# Reshaping a nanobody interface with the HAPS_0158 RCK C-terminal domain

Target, the RCK C-terminal domain of putative transport protein HAPS_0158 from Glaesserella parasuis serovar 5: DSATNNKKDGLSTMNVRITNPNLNGLMLQEFPDFELHEVVYSRIKRNDELFVPKVHTQIQIGDILHLVGTKTALHKMQLILGE

Starting nanobody (VHH): EVQLVESGGGVVQPGGSLRLSCAASGFTIRNFFMYWYRQAAGIERELIASITRRGTTHYVDSVKGRFTISRDNSENTMYLQMNSLRAEDTGLYYCAAVGWRGLEVLRYWGQGTLVTVSS

Modelled complex:
Amino acid sequence: DSATNNKKDGLSTMNVRITNPNLNGLMLQEFPDFELHEVVYSRIKRNDELFVPKVHTQIQIGDILHLVGTKTALHKMQLILGE
Amino acid sequence: EVQLVESGGGVVQPGGSLRLSCAASGFTIRNFFMYWYRQAAGIERELIASITRRGTTHYVDSVKGRFTISRDNSENTMYLQMNSLRAEDTGLYYCAAVGWRGLEVLRYWGQGTLVTVSS
Repeated sequence: DSATNNKKDGLSTMNVRITNPNLNGLMLQEFPDFELHEVVYSRIKRNDELFVPKVHTQIQIGDILHLVGTKTALHKMQLILGE
Repeated sequence: EVQLVESGGGVVQPGGSLRLSCAASGFTIRNFFMYWYRQAAGIERELIASITRRGTTHYVDSVKGRFTISRDNSENTMYLQMNSLRAEDTGLYYCAAVGWRGLEVLRYWGQGTLVTVSS
């Protein structure tokens, strides 16, 4: 009973590479679901470096975003960001 | 034609206040993220404040507590109240808007209004 935590069982991770030029320069806070707080943008990999993004961090083509959230929330983000 | 027009810049003494306006035409700001940037001579344009579609605000440390960004969707206008102005606040102040149309990101810029803080 106590070993089953819904947060662990319900949370997934996803890495999304930004390839759509229309998204270049988009700030983290401008992602459509950002204000719903259903997805955590935990890390960005850029030029082989990892860093923690802030709300005004601008996304660049080639960035790999590490997202944490429910599978439903992550799939919404994947549809919006594309692959 | 889409336009963002800044106004309210001028010359002010240190410690003074100014209120900048950013009036939008050709689109409605309701569903746009709105921003103030500034550019001092010889420096790249820097973001100083933002306000989300729902009114959540963020500021860079150098202006936090002194500047207040706000929006009035019914007047299609964004504002920047600048208090306790310092010489380093001198520069051109630009507004910007970012929004979505479907899966397309729309980005608009104003032409800037000059703020000079000098004794």

The site spans target residues N22 to E35, plus V55 and H56. The binder's CDR1 faces target M27, Q29 and E30, while CDR2 reaches from target E35 to H56, beside framework residue L47. CDR3 meets target N22, N24, L26, E30 and P32.

Numbering is sequential along each chain rather than by an antibody scheme, and residues belong to the binder unless marked as the target's. All structures are predicted, and every outcome comes from comparing computed interface scores, not from measurement.

## The surface facing target Q29 and E30

The first variant, F33→N in CDR1, is inferior to the starting design by the score. The phenylalanine rests against target Q29 and E30, whereas the asparagine variant cannot be placed reliably. A flat ring can cover the carbon stems of polar side chains, which a short amide probably does less well.

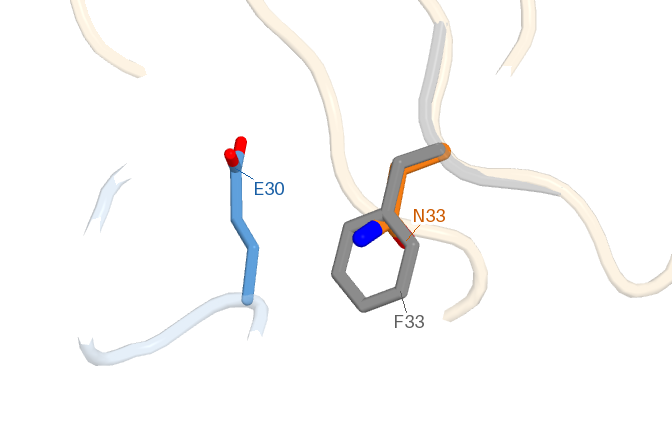
F33→N near target E30, with the old binder laid onto the new pose; old side chains are gray, new ones orange and target residues blue. Only one of the repeated predictions is pictured each time, with dashes for its possible hydrogen bonds; the description keeps to bonds found in a majority of the models.

V98→N in CDR3 is also a predicted loss. Valine lies against target E30, and its replacement leaves the binding geometry uncertain. Asparagine is similar in size, so the cost may come from burying a polar group without suitable partners.

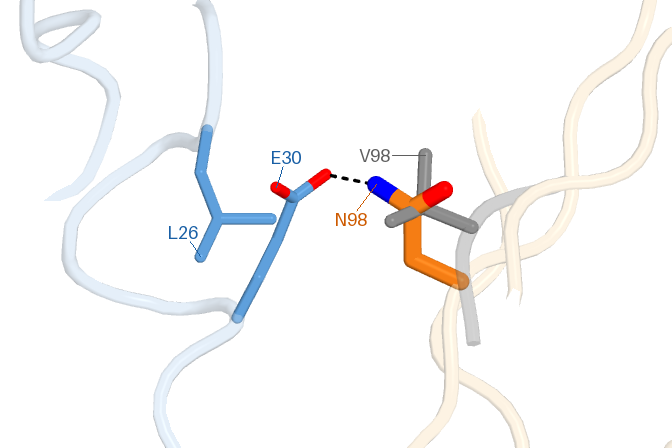
V98→N with target L26 and E30.

In CDR2, S50→H is computed to be unfavorable. Serine hydrogen bonds to target Q29 and H56 and nestles against the latter. No dependable arrangement emerges for histidine, whose ring may be unable to reproduce the small hydroxyl's bonds.

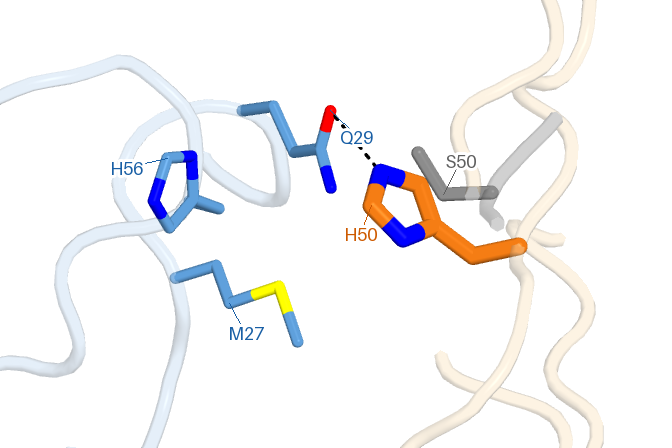
S50→H with target M27, Q29 and H56.

Further along CDR2, H58→N gives a slight predicted gain and becomes the working design. Both residues touch target V55, so the local contact explains little. Elsewhere, R53 acquires a hydrogen bond to the backbone of target P32, which may contribute.

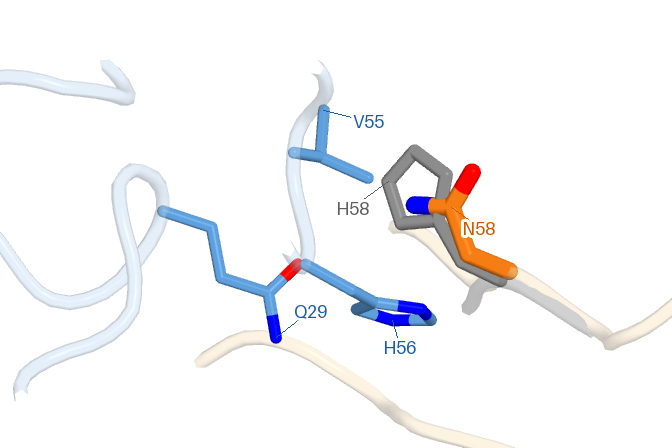
H58→N with target Q29, V55 and H56.

F33→Y scores about level with the working design and is not kept. Tyrosine preserves the packing against target Q29 and E30 and adds a hydrogen bond to the Q29 backbone. L103 trades its backbone bond to target N22 for contact with target I80, and R107 engages target G25. The shared ring appears to matter more than the added hydroxyl.

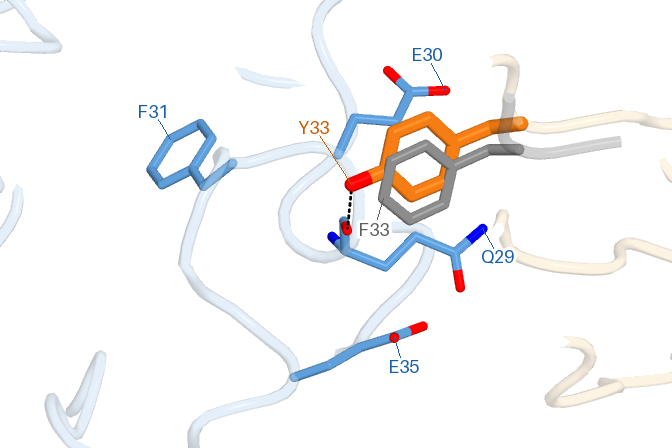
F33→Y with target Q29, E30, F31 and E35.

The F33→R variant is expected to be a weaker binder. Arginine might seem a natural partner for target E30, but the ring's packing on target Q29 and E30 gives way to an uncertain pose. Together, the changes here suggest that an aromatic face counts for more than opposite charge.

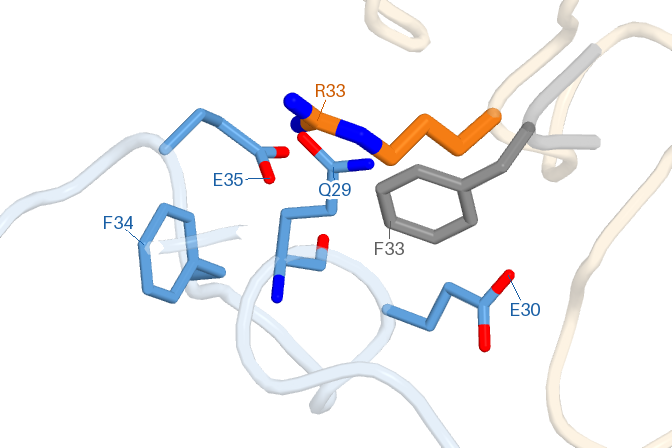
F33→R with target Q29, E30, F34 and E35.

## CDR2 beside target E35

R54→L is neutral by the score and is set aside. In the working design, R54 lies against target E35 and bonds to it through its own backbone. Leucine keeps only the packing, so neither that bond nor the positive charge seems essential.

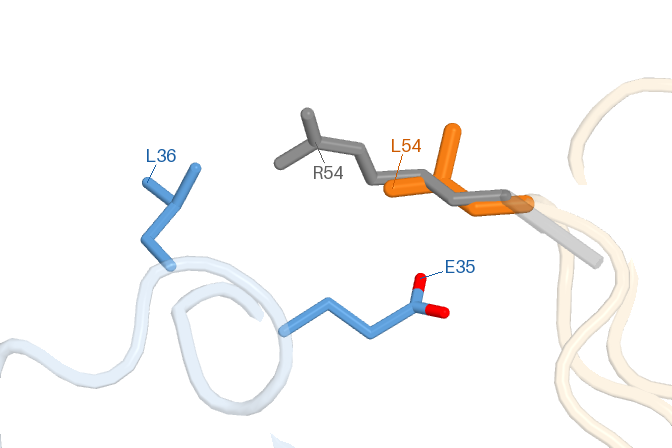
R54→L with target E35 and L36.

Next door, R53→I likewise makes little computed difference, and arginine stays. Isoleucine retains the main-chain bond to target E35 but loses the bond to the target P32 backbone, while S50 loses its bond to target Q29. This casts doubt on the P32 bond as the reason for the earlier gain.

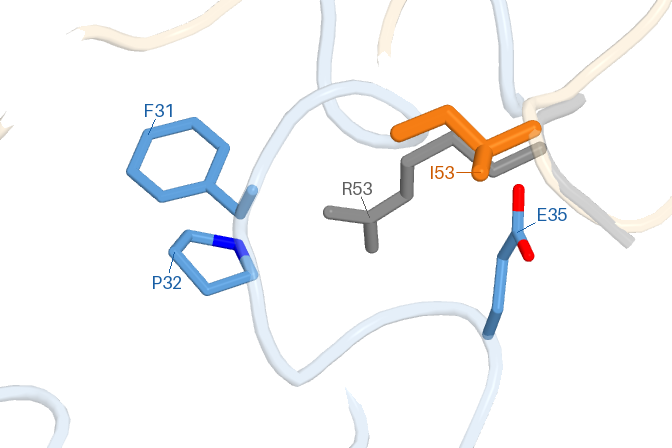
R53→I with target F31, P32 and E35.

## CDR3 and CDR1 along target N22 to P32

W100→H in CDR3 is inferior by the score. Tryptophan spreads over target L23, L26 and P32 while donating a hydrogen bond to the backbone of target E30. Histidine can also donate a bond, but this variant has no reliable pose, possibly because its smaller, more polar ring covers the hydrophobic patch poorly.

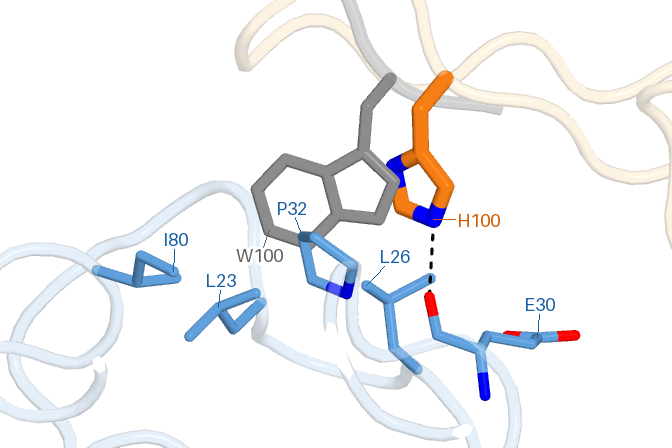
W100→H with target L23, L26, E30, P32 and I80.

Y35→N in CDR1 is computed to be favorable and joins the working design. Tyrosine contacts target M27 and E30 and hydrogen bonds to Q29 and E30; asparagine keeps just the bond to E30. S50 lets go of target H56, and T52 stops packing against target E35. Meanwhile W100 reaches target F31, L103 reaches target I80, and R107 bonds to the target N22 backbone. The shorter side chain may let CDR3 settle more closely.

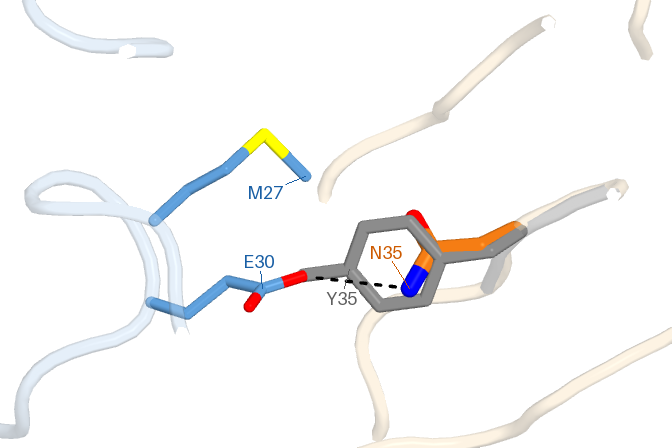
Y35→N with target M27 and E30, the old binder superimposed on the new pose.

R107→Y in CDR3 brings a predicted loss. Arginine hydrogen bonds to the backbone of target N22, while the tyrosine variant's placement is unclear. A long, flexible donor probably reaches this backbone more easily than a rigid ring.

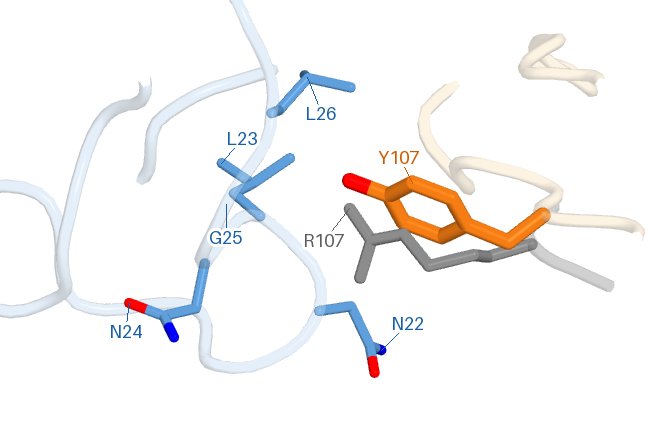
R107→Y with target N22, L23, N24, G25 and L26.

W100→Y is expected to weaken binding. Tyrosine keeps the bond to the target E30 backbone and lies against target E30, F31 and P32, but misses target L23 and I80, which tryptophan now covers. New contacts elsewhere, including a salt bridge from R53 to target E35, do not compensate. As with histidine, a single ring seems too small.

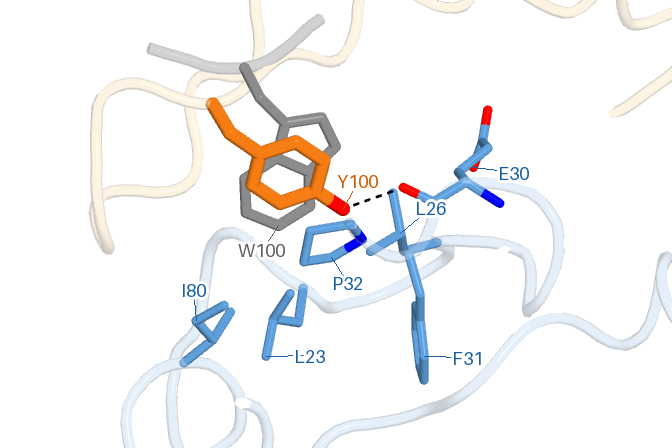
W100→Y with target L23, L26, E30, F31, P32 and I80.

## CDR2 from target H56 to E35

S50→W leaves the score essentially unchanged and is not adopted. By now serine only grazes target M27 and Q29, whereas tryptophan lies against target M27 and H56. V98 and V105 gain contact with target L26 and R53 pairs with target E35, but R107 loses its bond to target N22. Since a large ring fits in this background, bulk alone may not explain the earlier histidine result.

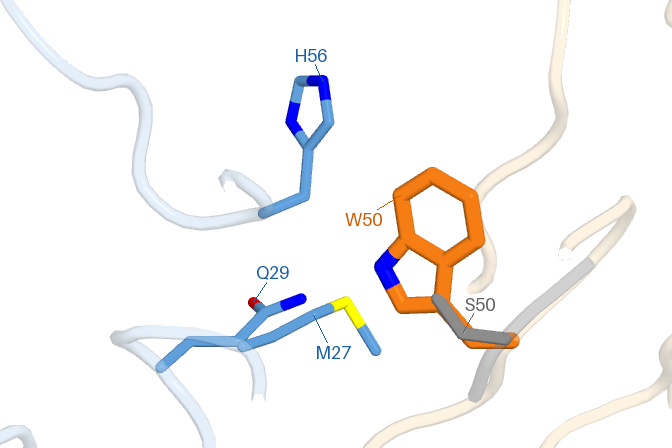
S50→W with target M27, Q29 and H56.

R54→G is superior by the score and is carried forward. R54 has been packing against target E35 and forming a salt bridge with it. Glycine makes no lasting contact, and R53 takes over the bridge. That bridge also appears in variants that do not improve, so it is unlikely to be the whole explanation. Given leucine's neutral result, glycine's small size or backbone freedom may be what helps.

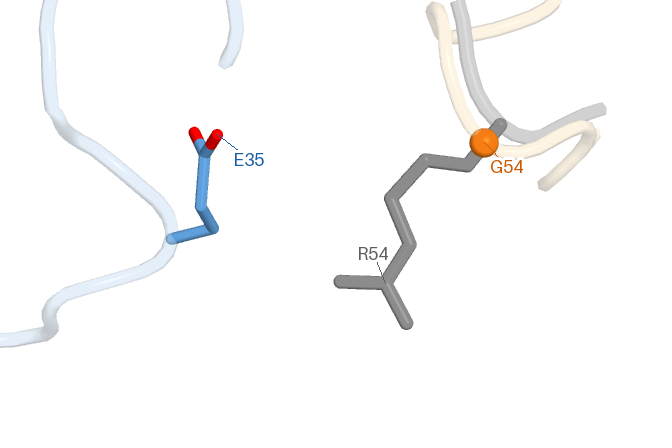
R54→G beside target E35.

## Contacts at target N22, N24 and E30

R107→L produces a large predicted loss. Arginine now bonds to the backbones of target N22 and N24, and the leucine variant has no trustworthy pose. Leucine's side chain cannot donate hydrogen bonds, which, alongside the tyrosine result, suggests a need for both reach and donors.

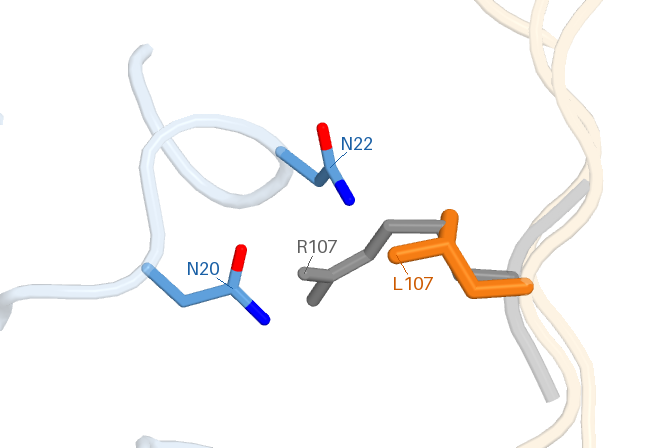
R107→L with target N20 and N22, the old binder overlaid on the new pose.

F33→R, repeated on the present working design, is computed to be strongly unfavorable. Phenylalanine still covers target Q29 and E30, and arginine again leaves the complex poorly defined. The apparent preference for a ring survives the surrounding changes.

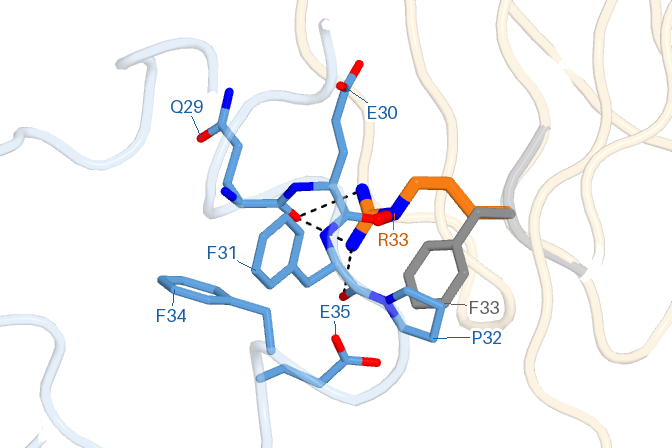
F33→R with target Q29, E30, F31, P32, F34 and E35, the old binder overlaid on the new pose.

## The flank at target M27 and H56

N58→H, which restores the starting residue, is a predicted gain and enters the working design. Asparagine rests against target H56, which histidine only brushes. V98 and R107 gain contact with target L26, while S50 loses contact with target M27. The benefit may therefore be indirect, and since the opposite change was slightly favorable earlier, the preference here seems to depend on the rest of the binder.

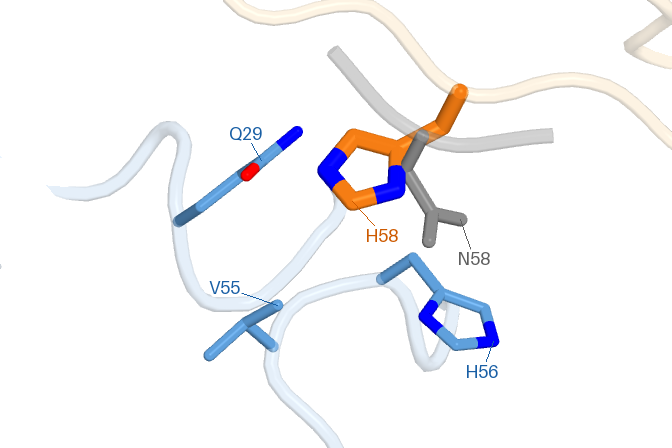
N58→H with target Q29, V55 and H56.

N35→Y, also a return to the starting residue, is far inferior by the score. Tyrosine regains its packing on target M27 and E30 and its bond to target Q29, and L47 and S50 engage target H56 again. However, V98 loses target L26, W100 loses target F31, and L47 loses target Q58. This supports the idea that tyrosine makes its own contacts at the expense of CDR3.

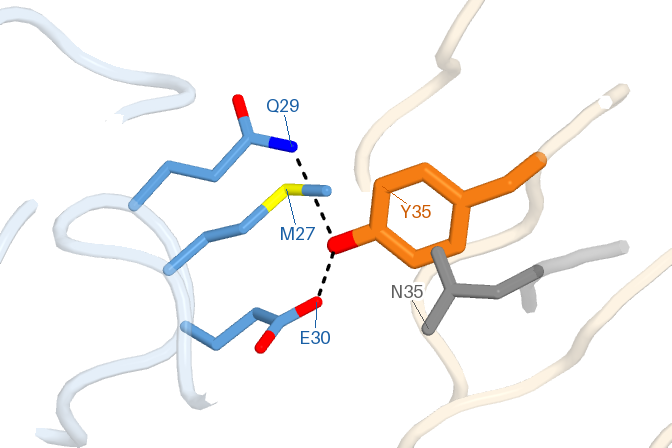
N35→Y with target M27, Q29 and E30.

## The interface as a whole

The best design carries Y35→N + R54→G, with histidine back at position 58. It is far superior to the start by the score, although its interface is predicted with only moderate confidence.

Final sequence: EVQLVESGGGVVQPGGSLRLSCAASGFTIRNFFMNWYRQAAGIERELIASITRGGTTHYVDSVKGRFTISRDNSENTMYLQMNSLRAEDTGLYYCAAVGWRGLEVLRYWGQGTLVTVSS

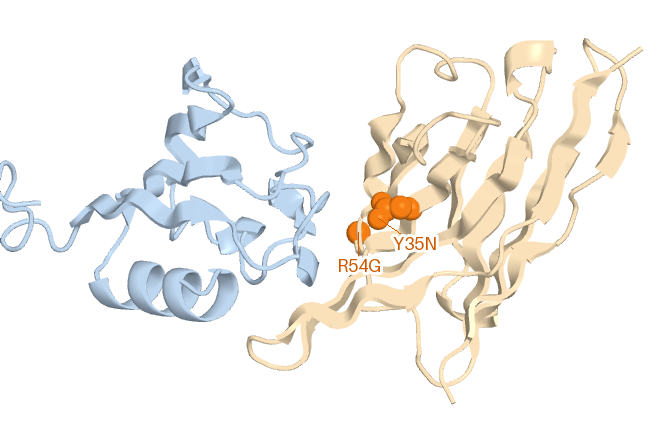
The final complex, with the target pale blue, the binder pale orange and the changes Y35→N + R54→G as orange spheres.

The predictions favor a binder that seats CDR3 on the target's hydrophobic surface. Position 100 is best served by tryptophan, which spans target L23, L26, F31, P32 and I80 while bonding to the E30 backbone. Nonpolar V98 supports it at target L26 and E30. L103 touches target K76, L79 and I80, and V105 touches target N22 and L23, though neither binder position is varied here. At 107, the preference is for arginine, which bonds to the backbones of target N22 and N24.

Outside CDR3, the predictions favor an aromatic ring at 33 over target Q29 and E30, a short asparagine at 35 bonding to target E30, and glycine at 54. Histidine suits 58 in that setting, while 50 tolerates tryptophan and 53 tolerates isoleucine in the backgrounds tried.

They disfavor smaller rings at 100, asparagine at 33 or 98, arginine at 33, histidine at 50, and tyrosine or leucine at 107. Tyrosine at 35 is also best avoided, since its extra local contacts appear to cost a better fit across the rest of the interface.